# A nanobody against a YciI family protein

The target was a YciI family protein from Microbacterium, possibly a single domain of it. The site combined a helical face with a neighboring patch of strands and loops.

Target sequence: MRVALQYKPGTVPAERAAENVERLWAWLDQLRDRPEHVMTIALGDHRRIGRATVDSTPPGDFGFTVVDVDDIEGAVALTQGWPEFEWGGAVDVRPEVTP

Starting nanobody: QVQLQESGGGLVQAGGSLRLSCKASGITGRFWITTWYRQAPGKERELVALIYFYGETNTVDSVKGRFTISRDNVQNTVYLEMNNLKPEDTAVYYCNAGRRPDGGDYWGQGTQVTVSS

A model of the two together, with the target as the first chain:
């Protein structure tokens, strides 16, 4: 089954930001080497298209990974060691809705 | 290869404003932090402000409210807008791009900012 891991940033002190990004990259590289890995996309600045007036507040996610696993718990296990947990970040684990 | 070029430094009177630019060129990774540092004579290099690849910013307390970091993705340029400049802001300002797993940090050569009283 395909599952999306959606990465939510924490609040990283400015002086720790470079180290945090290096650890995030290292974690993502290890995930990319796994047989369950399908794709990873890092997301840049957003451009919102819509009718309503909206805040310029970022959407929260800075990237996602799609994995192919036997069950949702297999996807949850792949989130272990994600560096931004210590900064209050999160990973949303969301299965694909199949026809 | 990534190269960084700072510009916009100069001599300004106290209370004045400057905008520094850090233009990136070469092979791009989208996953980095661009950081402005400064170094005054006889002092250690200090972080001033940073911007993440996804647009979030962070600015140190000593310049908060006076300095603003921003990015133009069309021009591949990161700006440091400096307002209400003080003599203690006198330093060489460097930009740094922390990068993807293929290499280390990239540094510009620096731009001098001098604030006269």
């Amino acid at each position: 089954m395909r599952v999306a891991l959606q990465y939510k940033p924490g609040t990283v002190p400015a002086e720790r930001a470079a180290e945090n990004v290096e650890r995030l990259w290292a974690w993502l590289d290890q995930l990319r080497d796994r047989p369950e890995h399908v794709m990873t996309i890092a997301l840049g600045d957003h451009r919102r298209i819509g009718r309503a007036t909206v805040d310029s507040t970022p959407p929260g996610d800075f990237g996602f990974t799609v994995v192919d696993v036997d069950d949702i718990e297999g996807a949850v296990a792949l989130t272990q060691g994600w560096p931004e947990f210590e900064w209050g970040g999160a990973v949303d684990v969301r299965p694909e809705v199949t026809p | 290869q990534v190269q960084l070029q700072e510009s916009g430094g100069g001599l300004v009177q106290a209370g004045g404003s400057l905008r520094l630019s850090c233009k990136a060129s070469g092979i791009t990774g989208r996953f980095w932090i661009t950081t402005w540092y400064r170094q005054a004579p006889g002092k250690e290099r200090e972080l001033v402000a940073l911007i993440y690849f996804y647009g979030e910013t962070n600015t140190v307390d000593s310049v908060k409210g006076r300095f603003t970091i921003s990015r133009d993705n069309v021009q591949n340029t990161v700006y440091l807008e400096m307002n209400n400049l003080k003599p203690e802001d006198t330093a060489v300002y460097y930009c740094n791009a922390g990068r993807r797993p293929d290499g280390g940090d990239y540094w510009g050569q620096g731009t001098q900012v001098t604030v006269s009283s």

Numbering is sequential along each chain, not an antibody scheme. All structures, and all effects on binding, were computed rather than measured. Each step altered the binder's best design so far, called the baseline. The changed residues were always the binder's, and the residues they touched were the target's.

## CDR2 and the neighboring loops

Step 1 put glutamate in place of Leu50, tryptophan in place of Phe53 and methionine in place of Tyr54. Leu50 had touched Ala14 and Ala17; Phe53, Ala42, Leu43 and Phe62; and Tyr54, Pro9 and Phe62. According to the prediction, the variant bound worse than the baseline. No reliable complex emerged, perhaps because several nonpolar contacts were disturbed together.

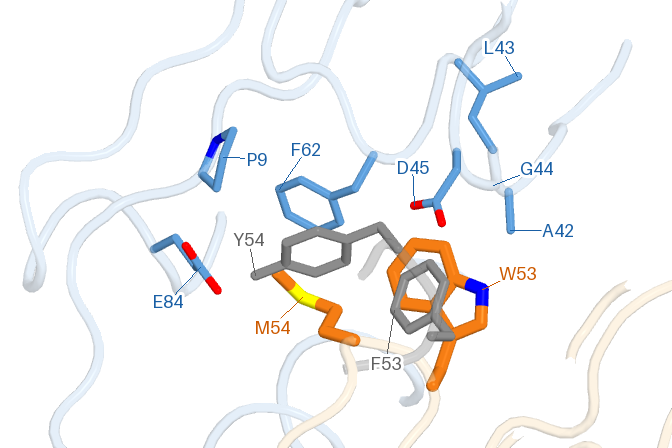
Tryptophan 53 and methionine 54 near target Pro9, Leu43 and Phe62, with old side chains gray, new ones orange and target residues blue. Each close-up shows one of several predicted models, with close polar atoms joined by dashes; the text follows the consensus of the predictions, so the two can differ.

Step 2 put arginine in place of Tyr52, which lay against Ala17 and Val21, and leucine in place of Gly55, whose backbone hydrogen-bonded to Asp45. The binder was expected to bind about as tightly, and the baseline stayed. Arginine kept both contacts, reached Val12 and formed a salt bridge with Glu84, possibly offsetting the loss of bonds to Asp45 from binder positions 55, 71 and 73.

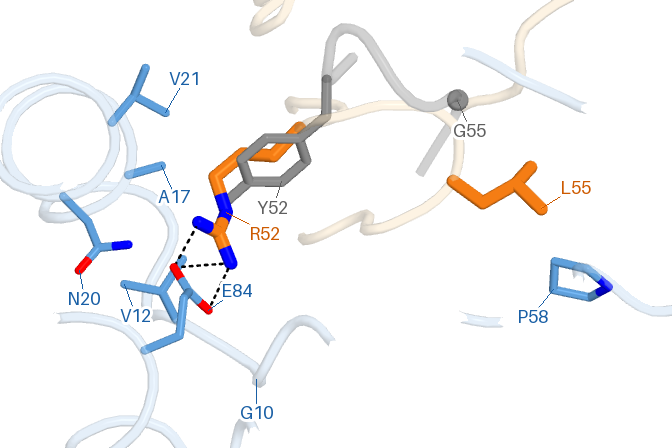
Arginine 52 and leucine 55 with target Val12, Ala17, Val21 and Glu84.

Step 3 placed tyrosine in place of Phe31, a CDR1 residue without lasting target contact. The change was computed to be roughly binding-neutral and was not kept. Tyrosine also stayed clear of the target, and a new salt bridge from binder Arg99 to Glu22 brought no evident benefit.

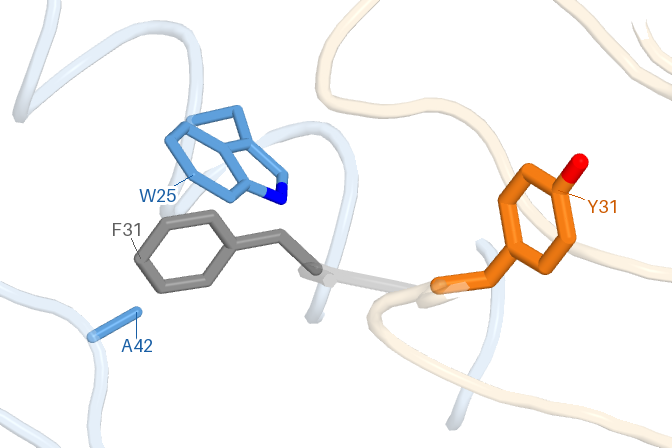
Tyrosine 31 with target Trp25 and Ala42.

Step 4 combined leucine in place of Phe31, tyrosine in place of Phe53 and asparagine in place of Asp105. Only Phe53 had engaged the target, at Ala42, Leu43 and Phe62. The prediction had this variant binding worse. Its pose was uncertain, so contacts could not explain why.

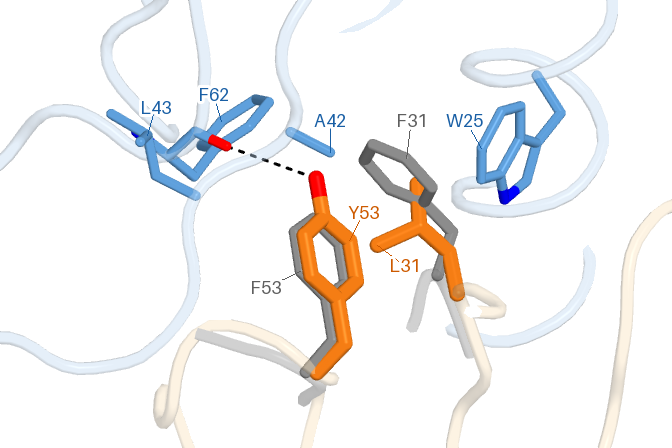
Tyrosine 53 and leucine 31 with target Trp25, Ala42, Leu43 and Phe62.

Step 5 tested glutamine in place of Tyr52, the ring against Ala17 and Val21. With glutamine, the binder was expected to bind less tightly. No dependable pose was found. Tyrosine and arginine could both cover this nonpolar surface, whereas the shorter, polar glutamine probably could not.

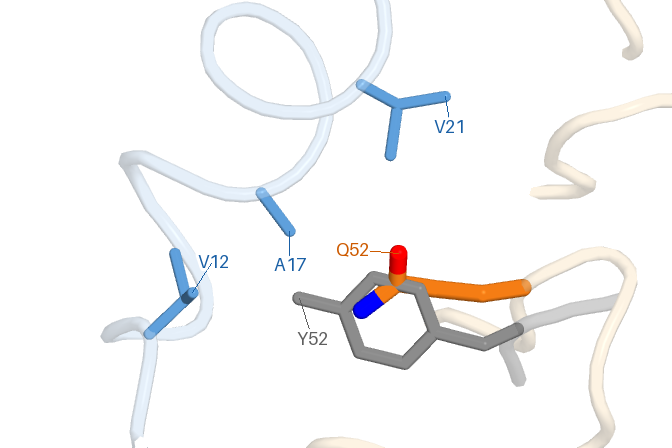
Glutamine 52 with target Val12, Ala17 and Val21.

Step 6 joined arginine in place of Tyr52 with histidine in place of Arg99 and tyrosine in place of Arg100. Tyr52 had covered Ala17 and Val21, while Arg99 grazed Trp25 and Arg100 rested on it. Together the changes were predicted to hinder binding. The binder had no settled position, and the cause could not be isolated.

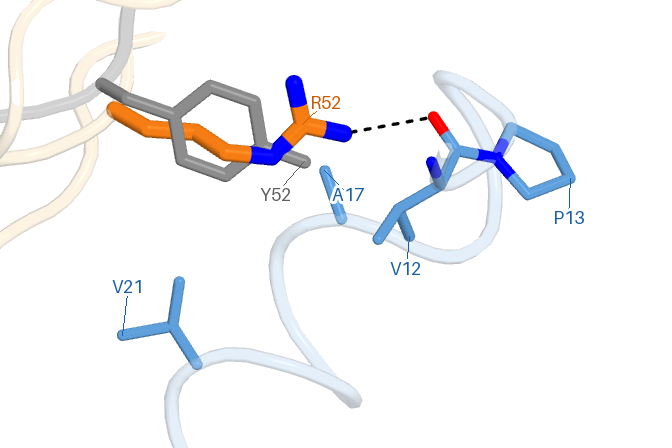
Arginine 52 with target Val12, Pro13, Ala17 and Val21.

## The helical face and the interface rim

Step 7 introduced leucine in place of both Glu56 and Gly98, neither of which had steadily touched the target. According to the prediction, the variant bound better, and it became the baseline. Leu56 brushed Pro9 and Gly10, and Leu98 brushed Ala18. Added nonpolar surface may have helped, although such light contacts explained little.

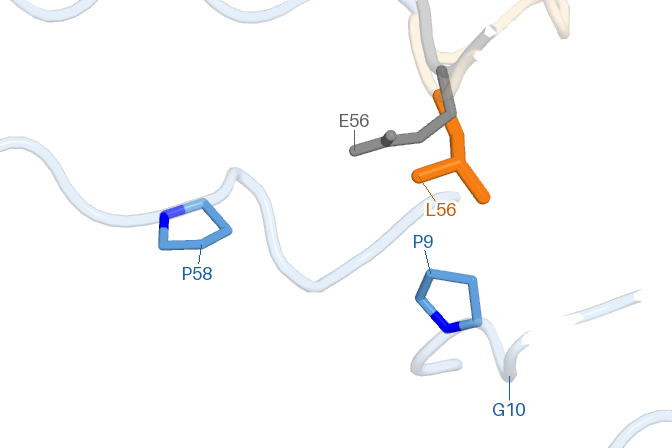
Leucine 56 with target Pro9, Gly10 and Pro58.

Step 8 put leucine in place of Ile33, which sat against Ala17 and Val21. The binder was expected to bind more tightly, and the change was kept. Leucine met Ala17 and Ala18, while binder Arg100 gained a salt bridge to Asp29 but approached the like-charged Arg32. Branching farther from the backbone probably let leucine fit the helix's small alanines better.

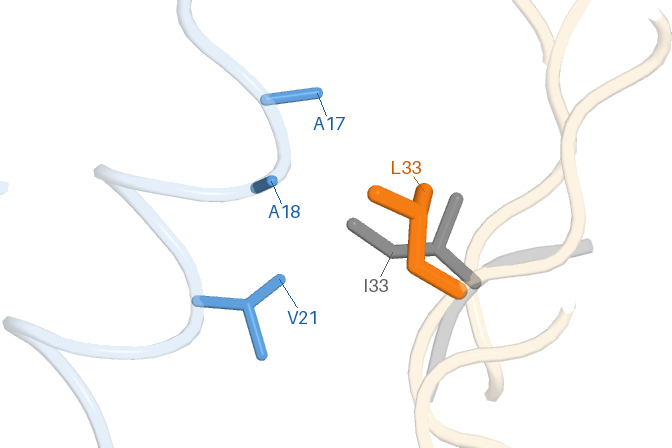
Leucine 33 with target Ala17, Ala18 and Val21.

Step 9 used glycine in place of Arg30, which skimmed Gly44, and isoleucine in place of Phe31, which had no regular contact. The pair helped predicted binding and entered the baseline. Neither new residue held on to the target, so contacts left the gain unexplained.

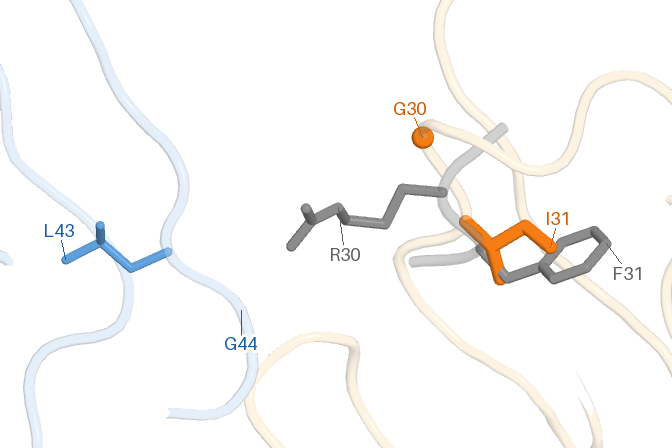
Glycine 30 and isoleucine 31 with target Leu43 and Gly44.

Step 10 put glutamine in place of Leu50, asparagine in place of Leu98 and alanine in place of Arg100. Leu50 had touched Ala14 and Ala17; Leu98, by now, Ala18 and Val21; and Arg100, Trp25 and Asp29. The modelled variant bound worse. Glutamine hydrogen-bonded to the Ala14 backbone, but the three positions lost Ala17, Val21 and the Asp29 salt bridge, respectively. Those losses probably outweighed the new bond.

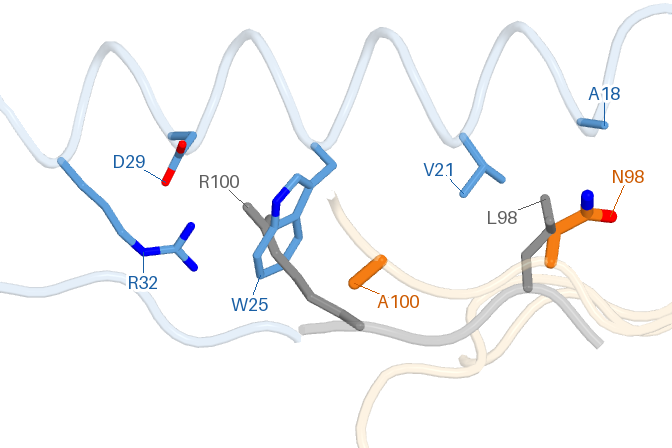
Alanine 100 and asparagine 98 with target Ala18, Val21, Trp25, Asp29 and Arg32.

## The Phe62 patch and the adjoining helix

Step 11 combined isoleucine in place of Leu33, tyrosine in place of Gly55 and glutamine in place of Arg99. Leu33 had covered Ala17, Ala18 and Val21, Gly55 had bonded to Asp45, and Arg99 had grazed Trp25. The binder was expected to bind far less tightly. Tyrosine reached Gly44, Asp45, Asp61 and Phe62, but Ile33 lost Ala17, and binder Phe53 left Ala42 and Leu43. The added bulk may have displaced CDR2.

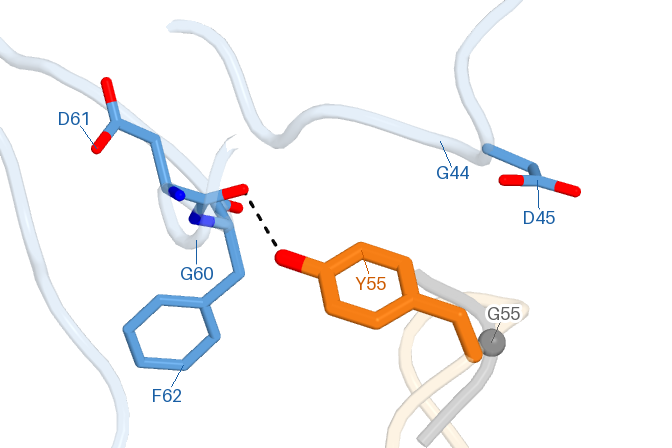
Tyrosine 55 with target Gly44, Asp45, Asp61 and Phe62.

Step 12 put phenylalanine in place of both Leu33 and Tyr54, and glutamate in place of Phe53. The old residues had contacted the helix at Ala17, Ala18 and Val21, and the patch of Pro9, Ala42, Leu43 and Phe62. The set was computed to hinder binding greatly. No credible pose remained; crowding at position 33 or a negative charge near target Asp45 could have contributed.

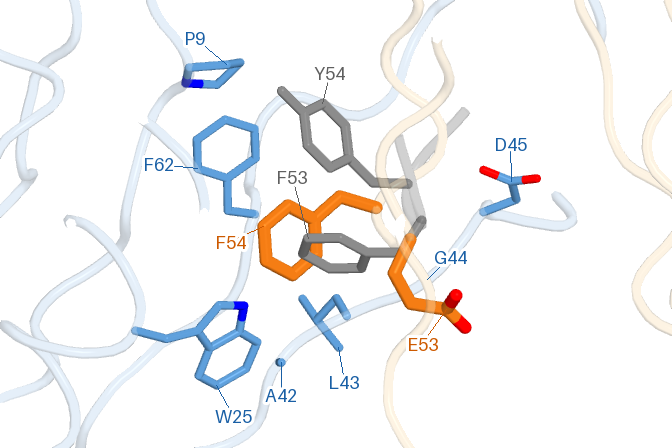
Phenylalanine 54 and glutamate 53 with target Pro9, Leu43, Asp45 and Phe62.

Step 13 brought glutamine in place of Leu33, asparagine in place of Phe53 and tyrosine in place of Arg100. These had touched the alanine-rich helix, the Phe62 patch, and Trp25 with Asp29, respectively. According to the prediction, binding was far worse. The pose was unresolved, plausibly because two nonpolar contacts had become polar.

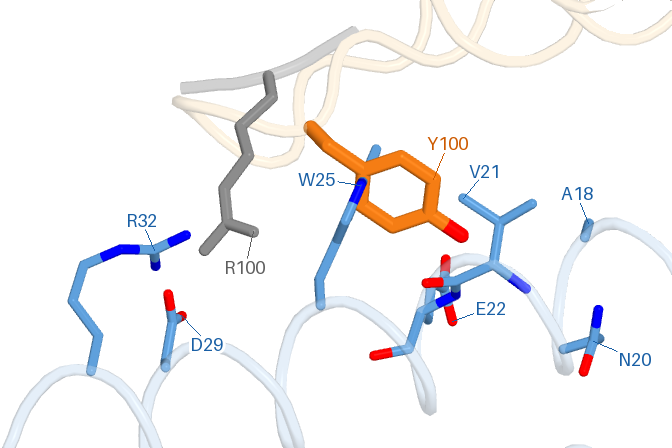
Tyrosine 100, laid onto the baseline's pose, with target Trp25, Asp29 and Arg32.

Step 14 tried arginine alone in place of Phe53, the ring on Ala42, Leu43 and Phe62. The binder was expected to bind about as tightly, so the baseline stood. Arg53 formed a backbone-to-backbone hydrogen bond with Asp45, which lost its bonds to binder Gly55 and Arg71, and binder Trp32 reached Phe62. Rearrangement apparently compensated for the missing ring.

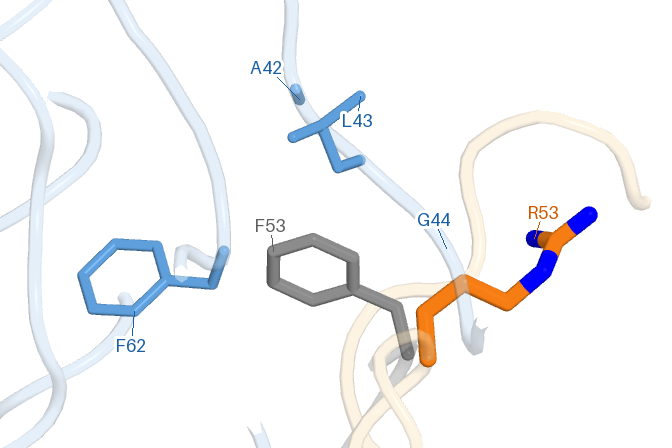
Arginine 53 with target Ala42, Leu43, Gly44 and Phe62.

## Along the helix from Ala14 to Arg32

Step 15 put serine in place of Gly29, aspartate in place of Asn58 and tyrosine in place of Arg100. Gly29 had no steady contact, Asn58 touched Ala14 and bonded to the Val12 backbone, and Arg100 met Trp25 and Asp29 close to Arg32. The changes helped predicted binding and were adopted. Ser29 stayed clear, Asp58 retained only Ala14, and Tyr100 lay against Trp25 while hydrogen-bonding to Asp29 and Arg32. Relief of charge repulsion was a plausible reason, but tyrosine was never tested alone and had also appeared in steps 6 and 13.

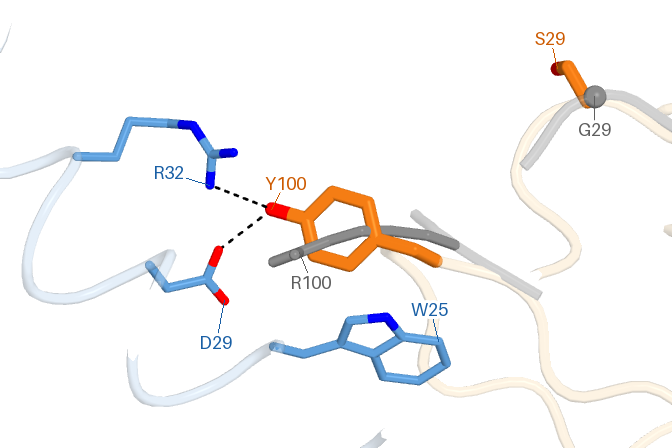
Tyrosine 100 and serine 29 with target Trp25, Asp29 and Arg32.

Step 16 combined isoleucine in place of Leu50, threonine in place of Phe53 and leucine in place of Gly55. The old residues had touched Ala14, the Phe62 patch and Asp45, respectively. The variant was predicted to bind far worse. It had no trustworthy pose, perhaps because too much of CDR2's contact surface changed at once.

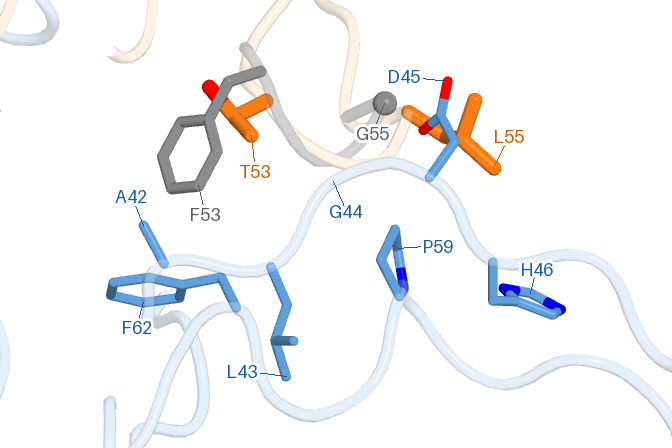
Threonine 53 and leucine 55, laid onto the baseline's pose, with target Leu43, Asp45 and Phe62.

Step 17 put phenylalanine in place of Leu50, beside Ala14, and proline in place of Leu98, which now spanned Ala18, Val21 and Trp25. The binder was expected to bind much less tightly. No convincing complex formed in the model. The larger ring might have crowded the helix, or proline might have distorted CDR3.

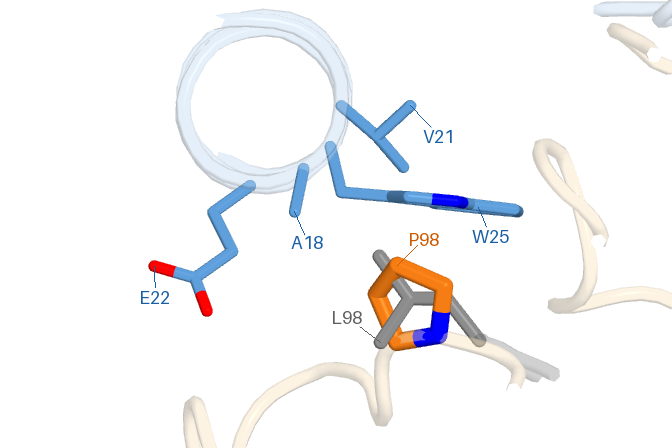
Proline 98 with target Ala18, Val21, Glu22 and Trp25.

Step 18 paired isoleucine in place of Leu33, which covered Ala17, Ala18 and Val21, with serine in place of Gly55, the backbone partner of Asp45. The pair was computed to hinder binding severely. The pose was undefined. The result agreed with the preference for leucine in step 8, although serine's share was unknown.

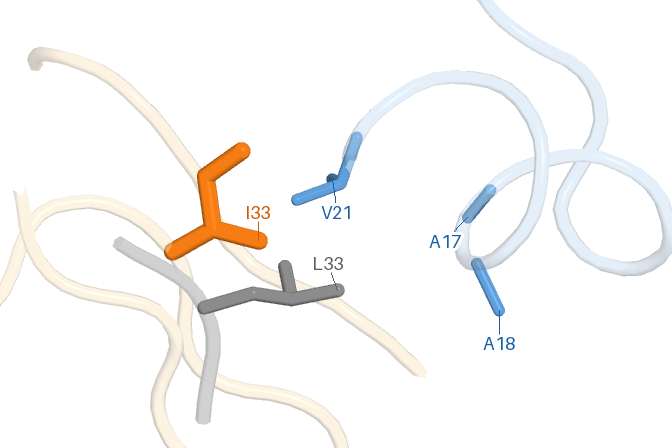
Isoleucine 33 with target Ala17, Ala18 and Val21.

## What the target wanted

The best design came from step 15 and carried the changes of steps 7, 8, 9 and 15. It had a confidently modelled interface and was predicted to bind far better than the start.

Final nanobody: QVQLQESGGGLVQAGGSLRLSCKASGITSGIWLTTWYRQAPGKERELVALIYFYGLTDTVDSVKGRFTISRDNVQNTVYLEMNNLKPEDTAVYYCNALRYPDGGDYWGQGTQVTVSS

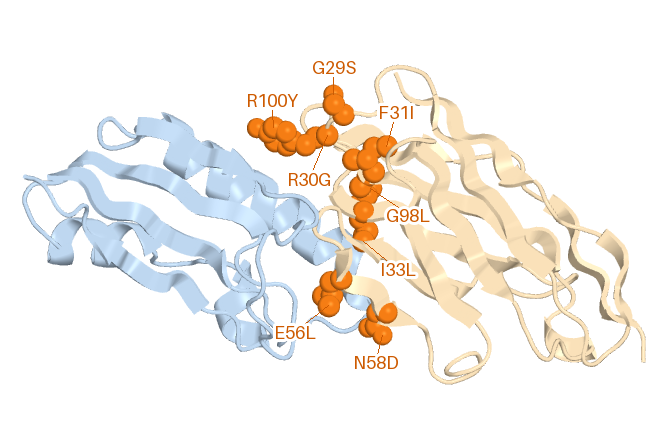
The whole final complex, with the target pale blue, the binder pale orange and side chains differing from the start as orange spheres.

The predictions favored nonpolar cover along the target helix: binder Leu47 and Leu50 on Ala14, Leu33 and Leu98 around Ala18 and Val21, and the aromatic Trp32 and Tyr52 on Val21. The preference for leucine over isoleucine at position 33 was the only gain traced to a single change. Binder Tyr100 offered a ring for Trp25 and a hydroxyl suited to the charged Asp29 and Arg32.

On the adjoining patch, the favored design kept Phe53 and Tyr54 against target Phe62, with Gly55 and Arg71 holding Asp45. Arginine was tolerated at position 53 and, alongside leucine 55, at 52. The predictions argued against glutamine at 52 and, less specifically, against combinations that put shorter polar side chains at 53, replaced Leu33, Leu50 or Leu98, or gave up Gly55.